Student: The target is a glutathione S-transferase from Pseudomonadota: MKLYYSPGACSLAPHIVLREAGLPHQLLKVDLRRHQLDDGADYYAVNPKGGVPAIAFDDGVVLTEGVALLQYLGDRYAPALLPAGATLERARLHEILNYLSSDYAKAYTPLFYLAEGADRAAAGRPAMAKMAYLDSLLADGRPFILGAQWSVADAYLFALTRWAVDFGIGFDAVPALKAYMARSEARAAVRAALLAEGLGLQFGQG

The starting minibinder is: SLFNIFQVAQMRRAYVRSVRKKGGELAKLSDDELVAKFEKELDEAEEEYEDPEDVIKAMFPGDDEAIEELRKFRASQ

Every structure and binding outcome here is a prediction from a modeled interface, not a measurement.

Suppose L42M is introduced into the binder. What happens to its predicted binding?

Tutor: Probably very little. Leu42, in the binder's second helix, rests against the target's Arg33, and methionine does the same. Either hydrophobic side chain seems to serve, and the starting sequence remains the working design.

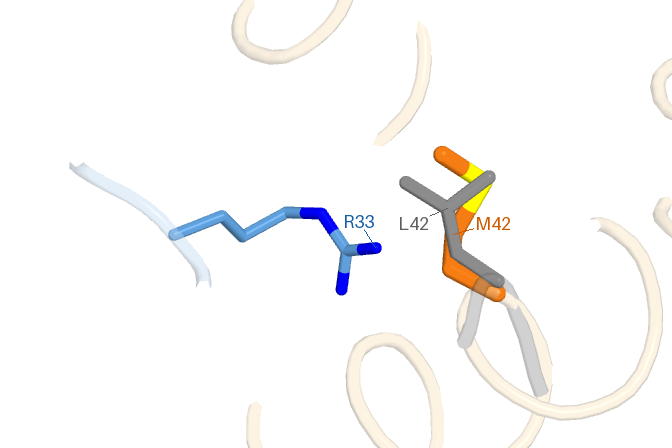
L42M beside target Arg33, with the old side chain gray, the new one orange and target residues blue. Throughout, dashed lines are the polar contacts of just the one model drawn; only those that persist from model to model count as bonds in the text.

Student: If we make F6N, do we lose predicted affinity?

Tutor: Yes, it falls sharply. Phe6, in the first helix, nestles among the target's Gly8, Phe112, Trp163, Asp166 and Phe167. With small, polar asparagine, the binder has no reliably modeled placement, suggesting that the ring anchors it in this largely aromatic pocket.

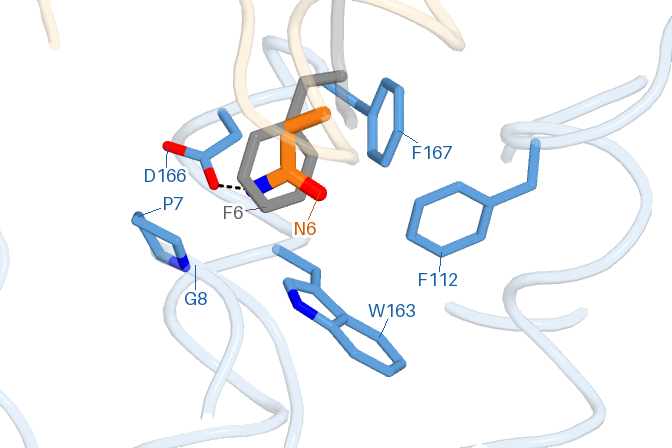
F6N with target Gly8, Phe112, Trp163, Asp166 and Phe167.

Student: Is modeled binding better after F73H, or not?

Tutor: No, it's predicted to be worse. Phe73, in the fourth helix, only grazes the target's Asp166, while histidine hydrogen-bonds to that residue's backbone. The contacts don't explain the decline, but a new hydrogen bond evidently guarantees nothing. We keep Phe73.

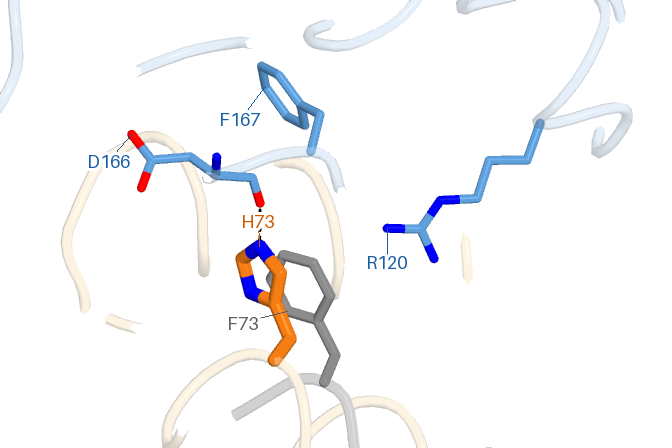
F73H near target Arg120, Asp166 and Phe167.

Student: Is the binder expected to be worse after R13Y?

Tutor: No, it's predicted to bind better. Arg13, in the first helix, hydrogen-bonds to the backbone of target Pro110 and Leu111 and leans on Leu114. Tyrosine bonds to the backbone of Pro110 and Ala115 and lies against Leu114, Ala118 and Arg120, while the binder's Val16 also reaches Ala118.

The ring probably fits this loop better, and removing a positive charge near Arg120 may help. R13Y enters the working design.

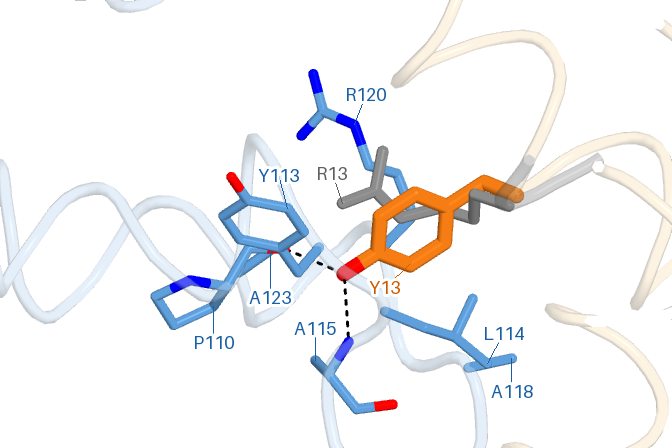
R13Y with target Pro110, Leu114, Ala115, Ala118 and Arg120.

Student: Suppose we introduce E46S. What does the prediction say?

Tutor: Binding would probably weaken. Glu46, in the second helix, forms salt bridges with the target's Arg33 and Arg34. Serine is short and uncharged and makes no lasting contact, so the lost charge pairing is the likely cost. Glu46 stays.

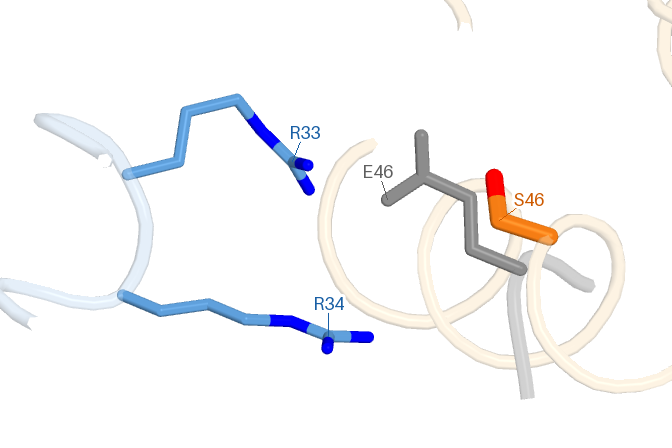
E46S beside target Arg33 and Arg34.

Student: If we make Q10E, does computed affinity drop?

Tutor: No, we're predicted to gain affinity. Gln10, in the first helix, hydrogen-bonds to the target's Arg120. Glutamate is similar in size but negative, and it settles against that arginine in a salt bridge, which probably explains the gain. The working design now carries R13Y and Q10E.

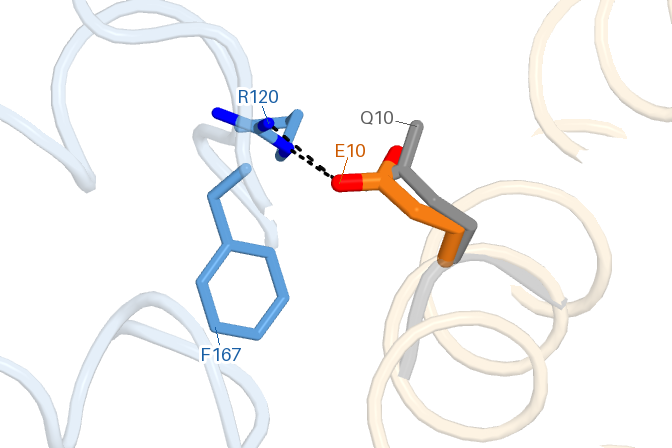
Q10E near target Arg120 and Phe167.

Student: Is predicted binding better after F6T?

Tutor: No, it's expected to be far worse. Threonine still meets target Phe112 and Phe167 and hydrogen-bonds to Asp166, but loses Gly8 and Trp163. The binder's Ile5 picks those up, yet its Tyr13 loses the bonds to target Pro110 and Ala115. An underfilled pocket may shift the whole helix, so we keep Phe6.

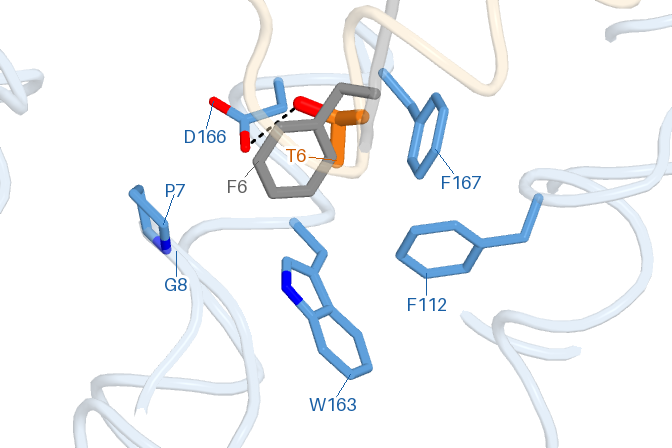
F6T with target Gly8, Phe112, Trp163, Asp166 and Phe167.

Student: After E10F, is this a worse binder than the working design in the predictions?

Tutor: Yes, it's modeled as much worse. Phenylalanine touches the target's Arg120 but cannot form glutamate's salt bridge. The binder's Tyr13 also loses hold of target Pro110, Ala115 and Ala118, perhaps displaced by the bulky ring. A new salt bridge from binder Arg20 to target Glu116 doesn't compensate.

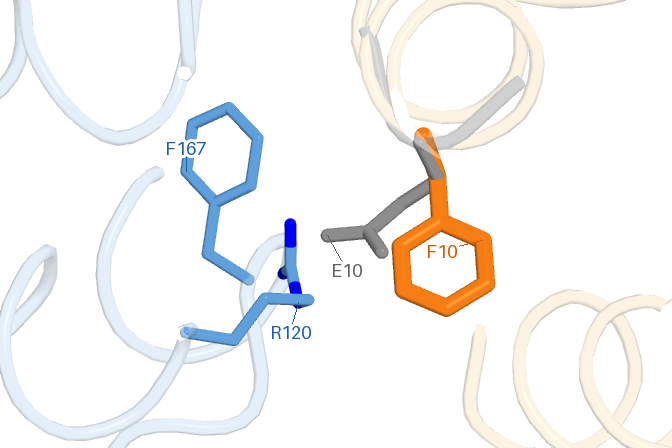
E10F near target Arg120 and Phe167.

Student: What would happen to modeled binding with R20K?

Tutor: Probably little change. Arg20, further along the first helix, only brushes the target's Ala118, and so does lysine. The mutation preserves the charge at a peripheral position, and we don't carry it forward.

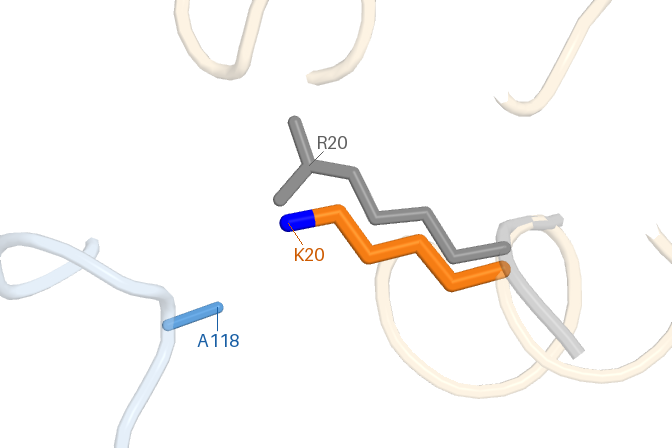
R20K near target Ala118.

Student: If we make V16I, do we lose predicted affinity?

Tutor: Yes, a great deal. Val16, in the first helix, fits against the target's Leu114 and Ala118. Isoleucine loses both and merely skims Glu116. The binder's Tyr13 trades its bonds to the target backbone at Pro110 and Ala115 for one at Ala118, and leaves Arg120. Even one extra carbon seems to disturb the fit against this loop.

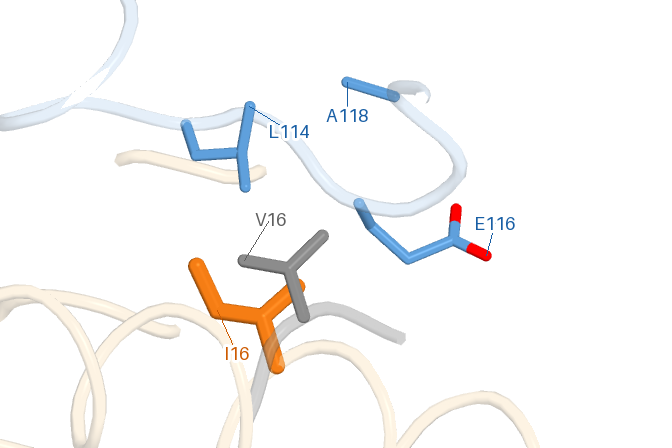
V16I with target Leu114, Glu116 and Ala118.

Student: Is computed binding better after E10M, or not?

Tutor: It's predicted to be worse. Methionine lies against the target's Arg120 without a salt bridge. The binder's Tyr13 keeps its contacts and even adds some with target Ala115, which points to the missing charge as the cause.

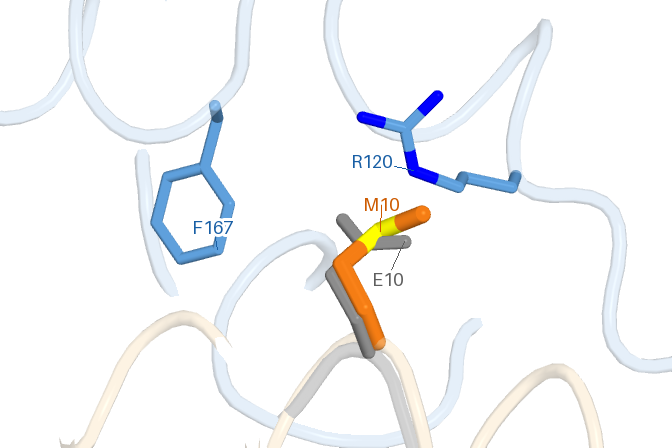
E10M near target Arg120 and Phe167.

Student: Is the design expected to bind worse after A9I?

Tutor: Yes, the predicted loss is large. The binder's Ala9, in the first helix, sits against target Phe112 and Phe167. Isoleucine touches both too, but the binder's Tyr13 loses its contacts with target Pro110, Ala115 and Ala118. The branched side chain probably needs more room than the helix can spare.

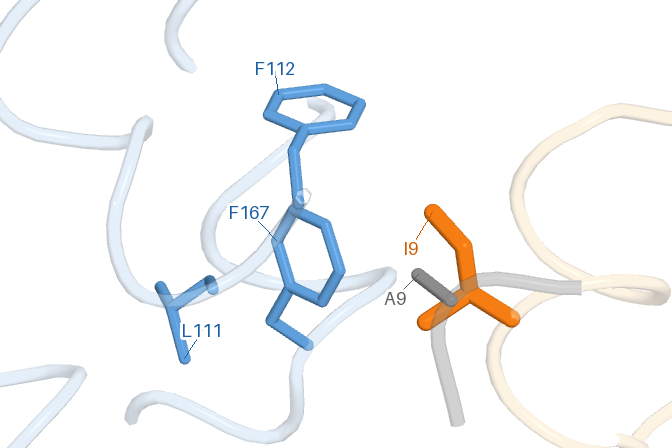
A9I with target Leu111, Phe112 and Phe167.

Student: Suppose V16K goes in. What happens to predicted binding?

Tutor: It would likely weaken greatly. Lysine hydrogen-bonds to the backbone of target Leu114 but gives up valine's snug fit against Leu114 and Ala118. Again the binder's Tyr13 loses its bonds to target Pro110 and Ala115. Like isoleucine, lysine seems too large here.

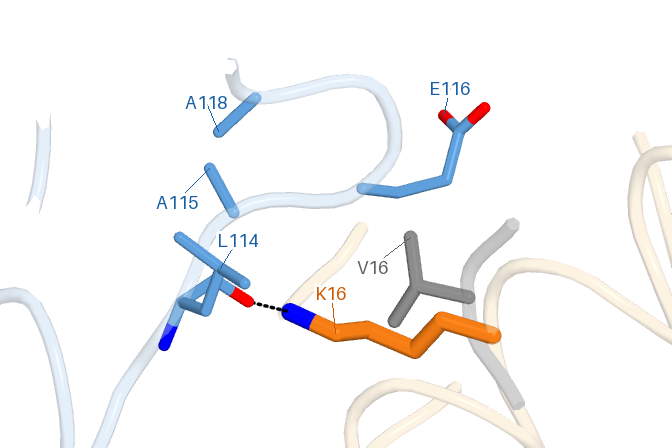
V16K with target Leu114, Ala115, Glu116 and Ala118.

Student: If we make A9P, does modeled affinity fall?

Tutor: Yes, it's predicted to fall steeply. Proline keeps alanine's contact with target Phe112 but loses Phe167. The binder's Val8 leaves target Arg33, and its Tyr13 no longer bonds to Pro110 or Ala115. Proline lacks the backbone NH that a helix relies on, so it may distort this closely fitted stretch.

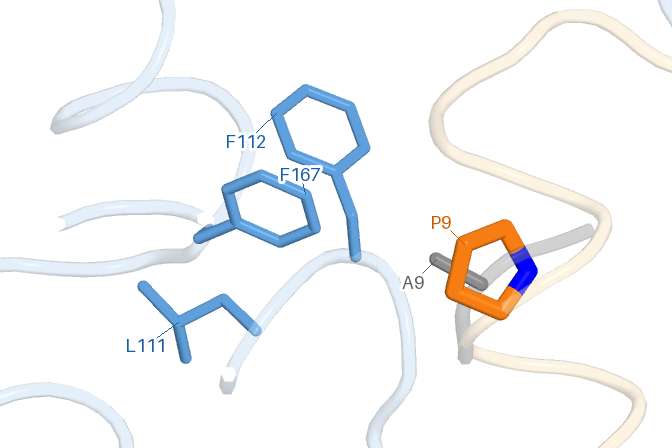
A9P with target Leu111, Phe112 and Phe167.

Student: Is predicted binding better after E10H?

Tutor: No, it's expected to be weaker. Histidine touches and hydrogen-bonds to the target's Arg120, and the binder's Tyr13 gains contact with target Ala115 and Asp119. But like glutamine, phenylalanine and methionine, histidine offers no negative charge, which seems to be what this position needs. Glu10 stays.

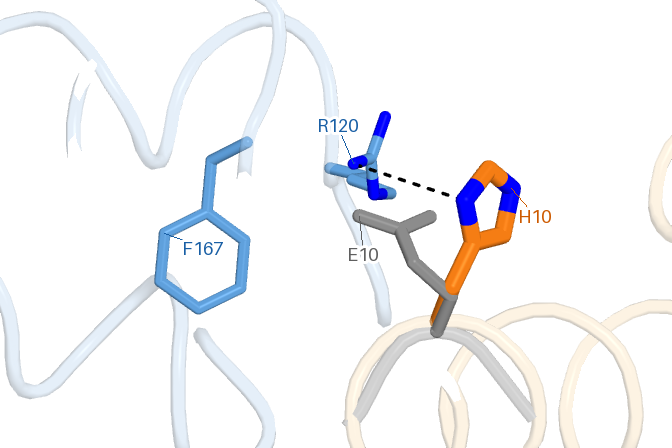
E10H near target Arg120 and Phe167.

Student: Does F6V give a worse predicted binder than the working design?

Tutor: Yes, by a wide margin. Valine meets target Phe112, Asp166 and Phe167 but misses Gly8 and Trp163. The binder's Tyr13 loses its bonds to target Pro110 and Ala115, and its Val16 leaves Leu114. Being hydrophobic apparently isn't enough without phenylalanine's reach and shape.

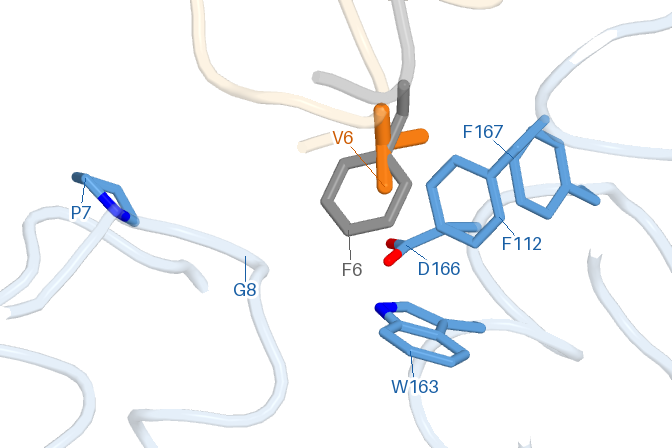
F6V with target Gly8, Phe112, Trp163, Asp166 and Phe167.

Student: Suppose we introduce F6Y. How would modeled binding respond?

Tutor: It would probably be far weaker. Tyrosine still contacts target Phe112, Trp163, Asp166 and Phe167, and adds hydrogen bonds to Asp166 and the Gly8 backbone, while the binder's Ile5 loses the target's Ala9. Those changes hardly explain so large a drop. Perhaps the hydroxyl crowds the pocket or is costly to bury.

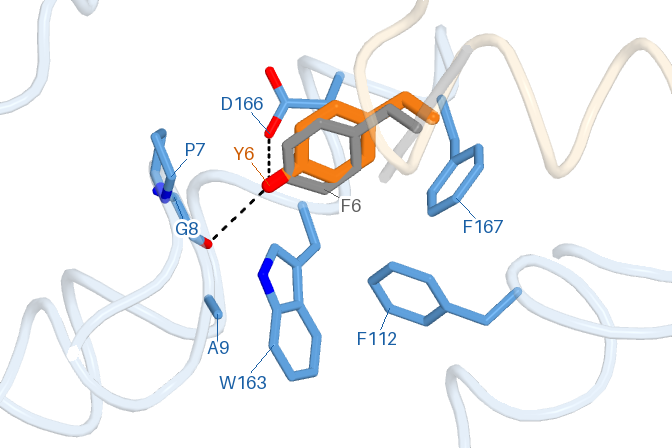
F6Y with target Gly8, Ala9, Phe112, Trp163, Asp166 and Phe167.

Student: If we make V8W, do we lose computed affinity?

Tutor: Yes, the predicted drop is large. Val8, in the first helix, touches the target's Arg33, as does tryptophan. But the binder's Ala9 loses target Phe167, and its Tyr13 loses the bonds to Pro110 and Ala115. The big ring may push the helix out of position, and we keep Val8.

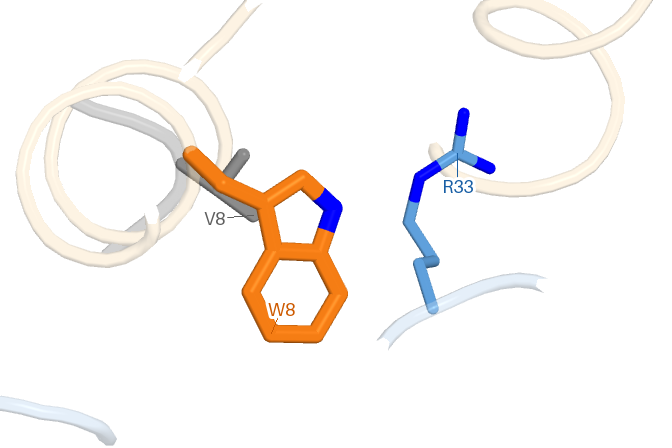
V8W beside target Arg33.

Student: Which design comes out best overall?

Tutor: The one with R13Y and Q10E, which has a confidently modeled interface and is predicted to bind far better than the start: SLFNIFQVAEMRYAYVRSVRKKGGELAKLSDDELVAKFEKELDEAEEEYEDPEDVIKAMFPGDDEAIEELRKFRASQ

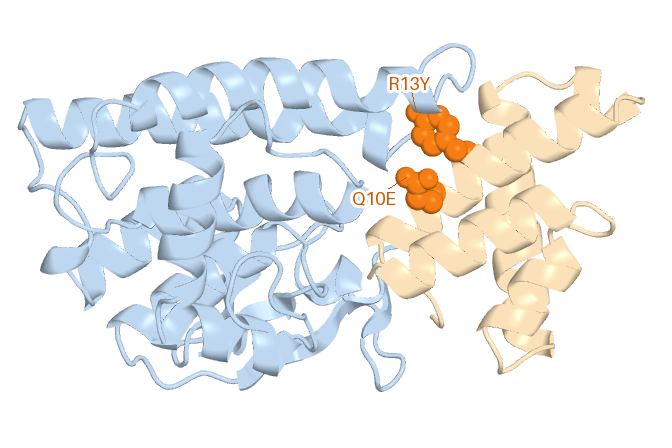
The final complex, with the target pale blue, the binder pale orange and the side chains that differ from the start as orange spheres.

Student: So what does this target want from a binder?

Tutor: The predictions favor a closely fitted first helix, with Phe6 in the pocket around target Phe112, Trp163 and Phe167, and a small Ala9 beside it. They favor Glu10 pairing with the target's Arg120, and Tyr13 and Val16 against the target stretch from Pro110 to Arg120.

On the second helix, they favor acidic side chains facing target Arg33 and Arg34. Glu39, Asp43 and Glu46 all form salt bridges there, though only Glu46 is tested. Binder positions 20 and 42 tolerate the conservative mutations tried.

They disfavor replacing Phe6, even with tyrosine, as well as histidine at 73, proline at 9, added bulk at 8, 9 or 16, and losing the charge at 10 or 46. Many of the largest predicted losses coincide with Tyr13 losing its bonds to the target backbone, so judge a mutation by its effect on its neighbors as well as by its own contacts.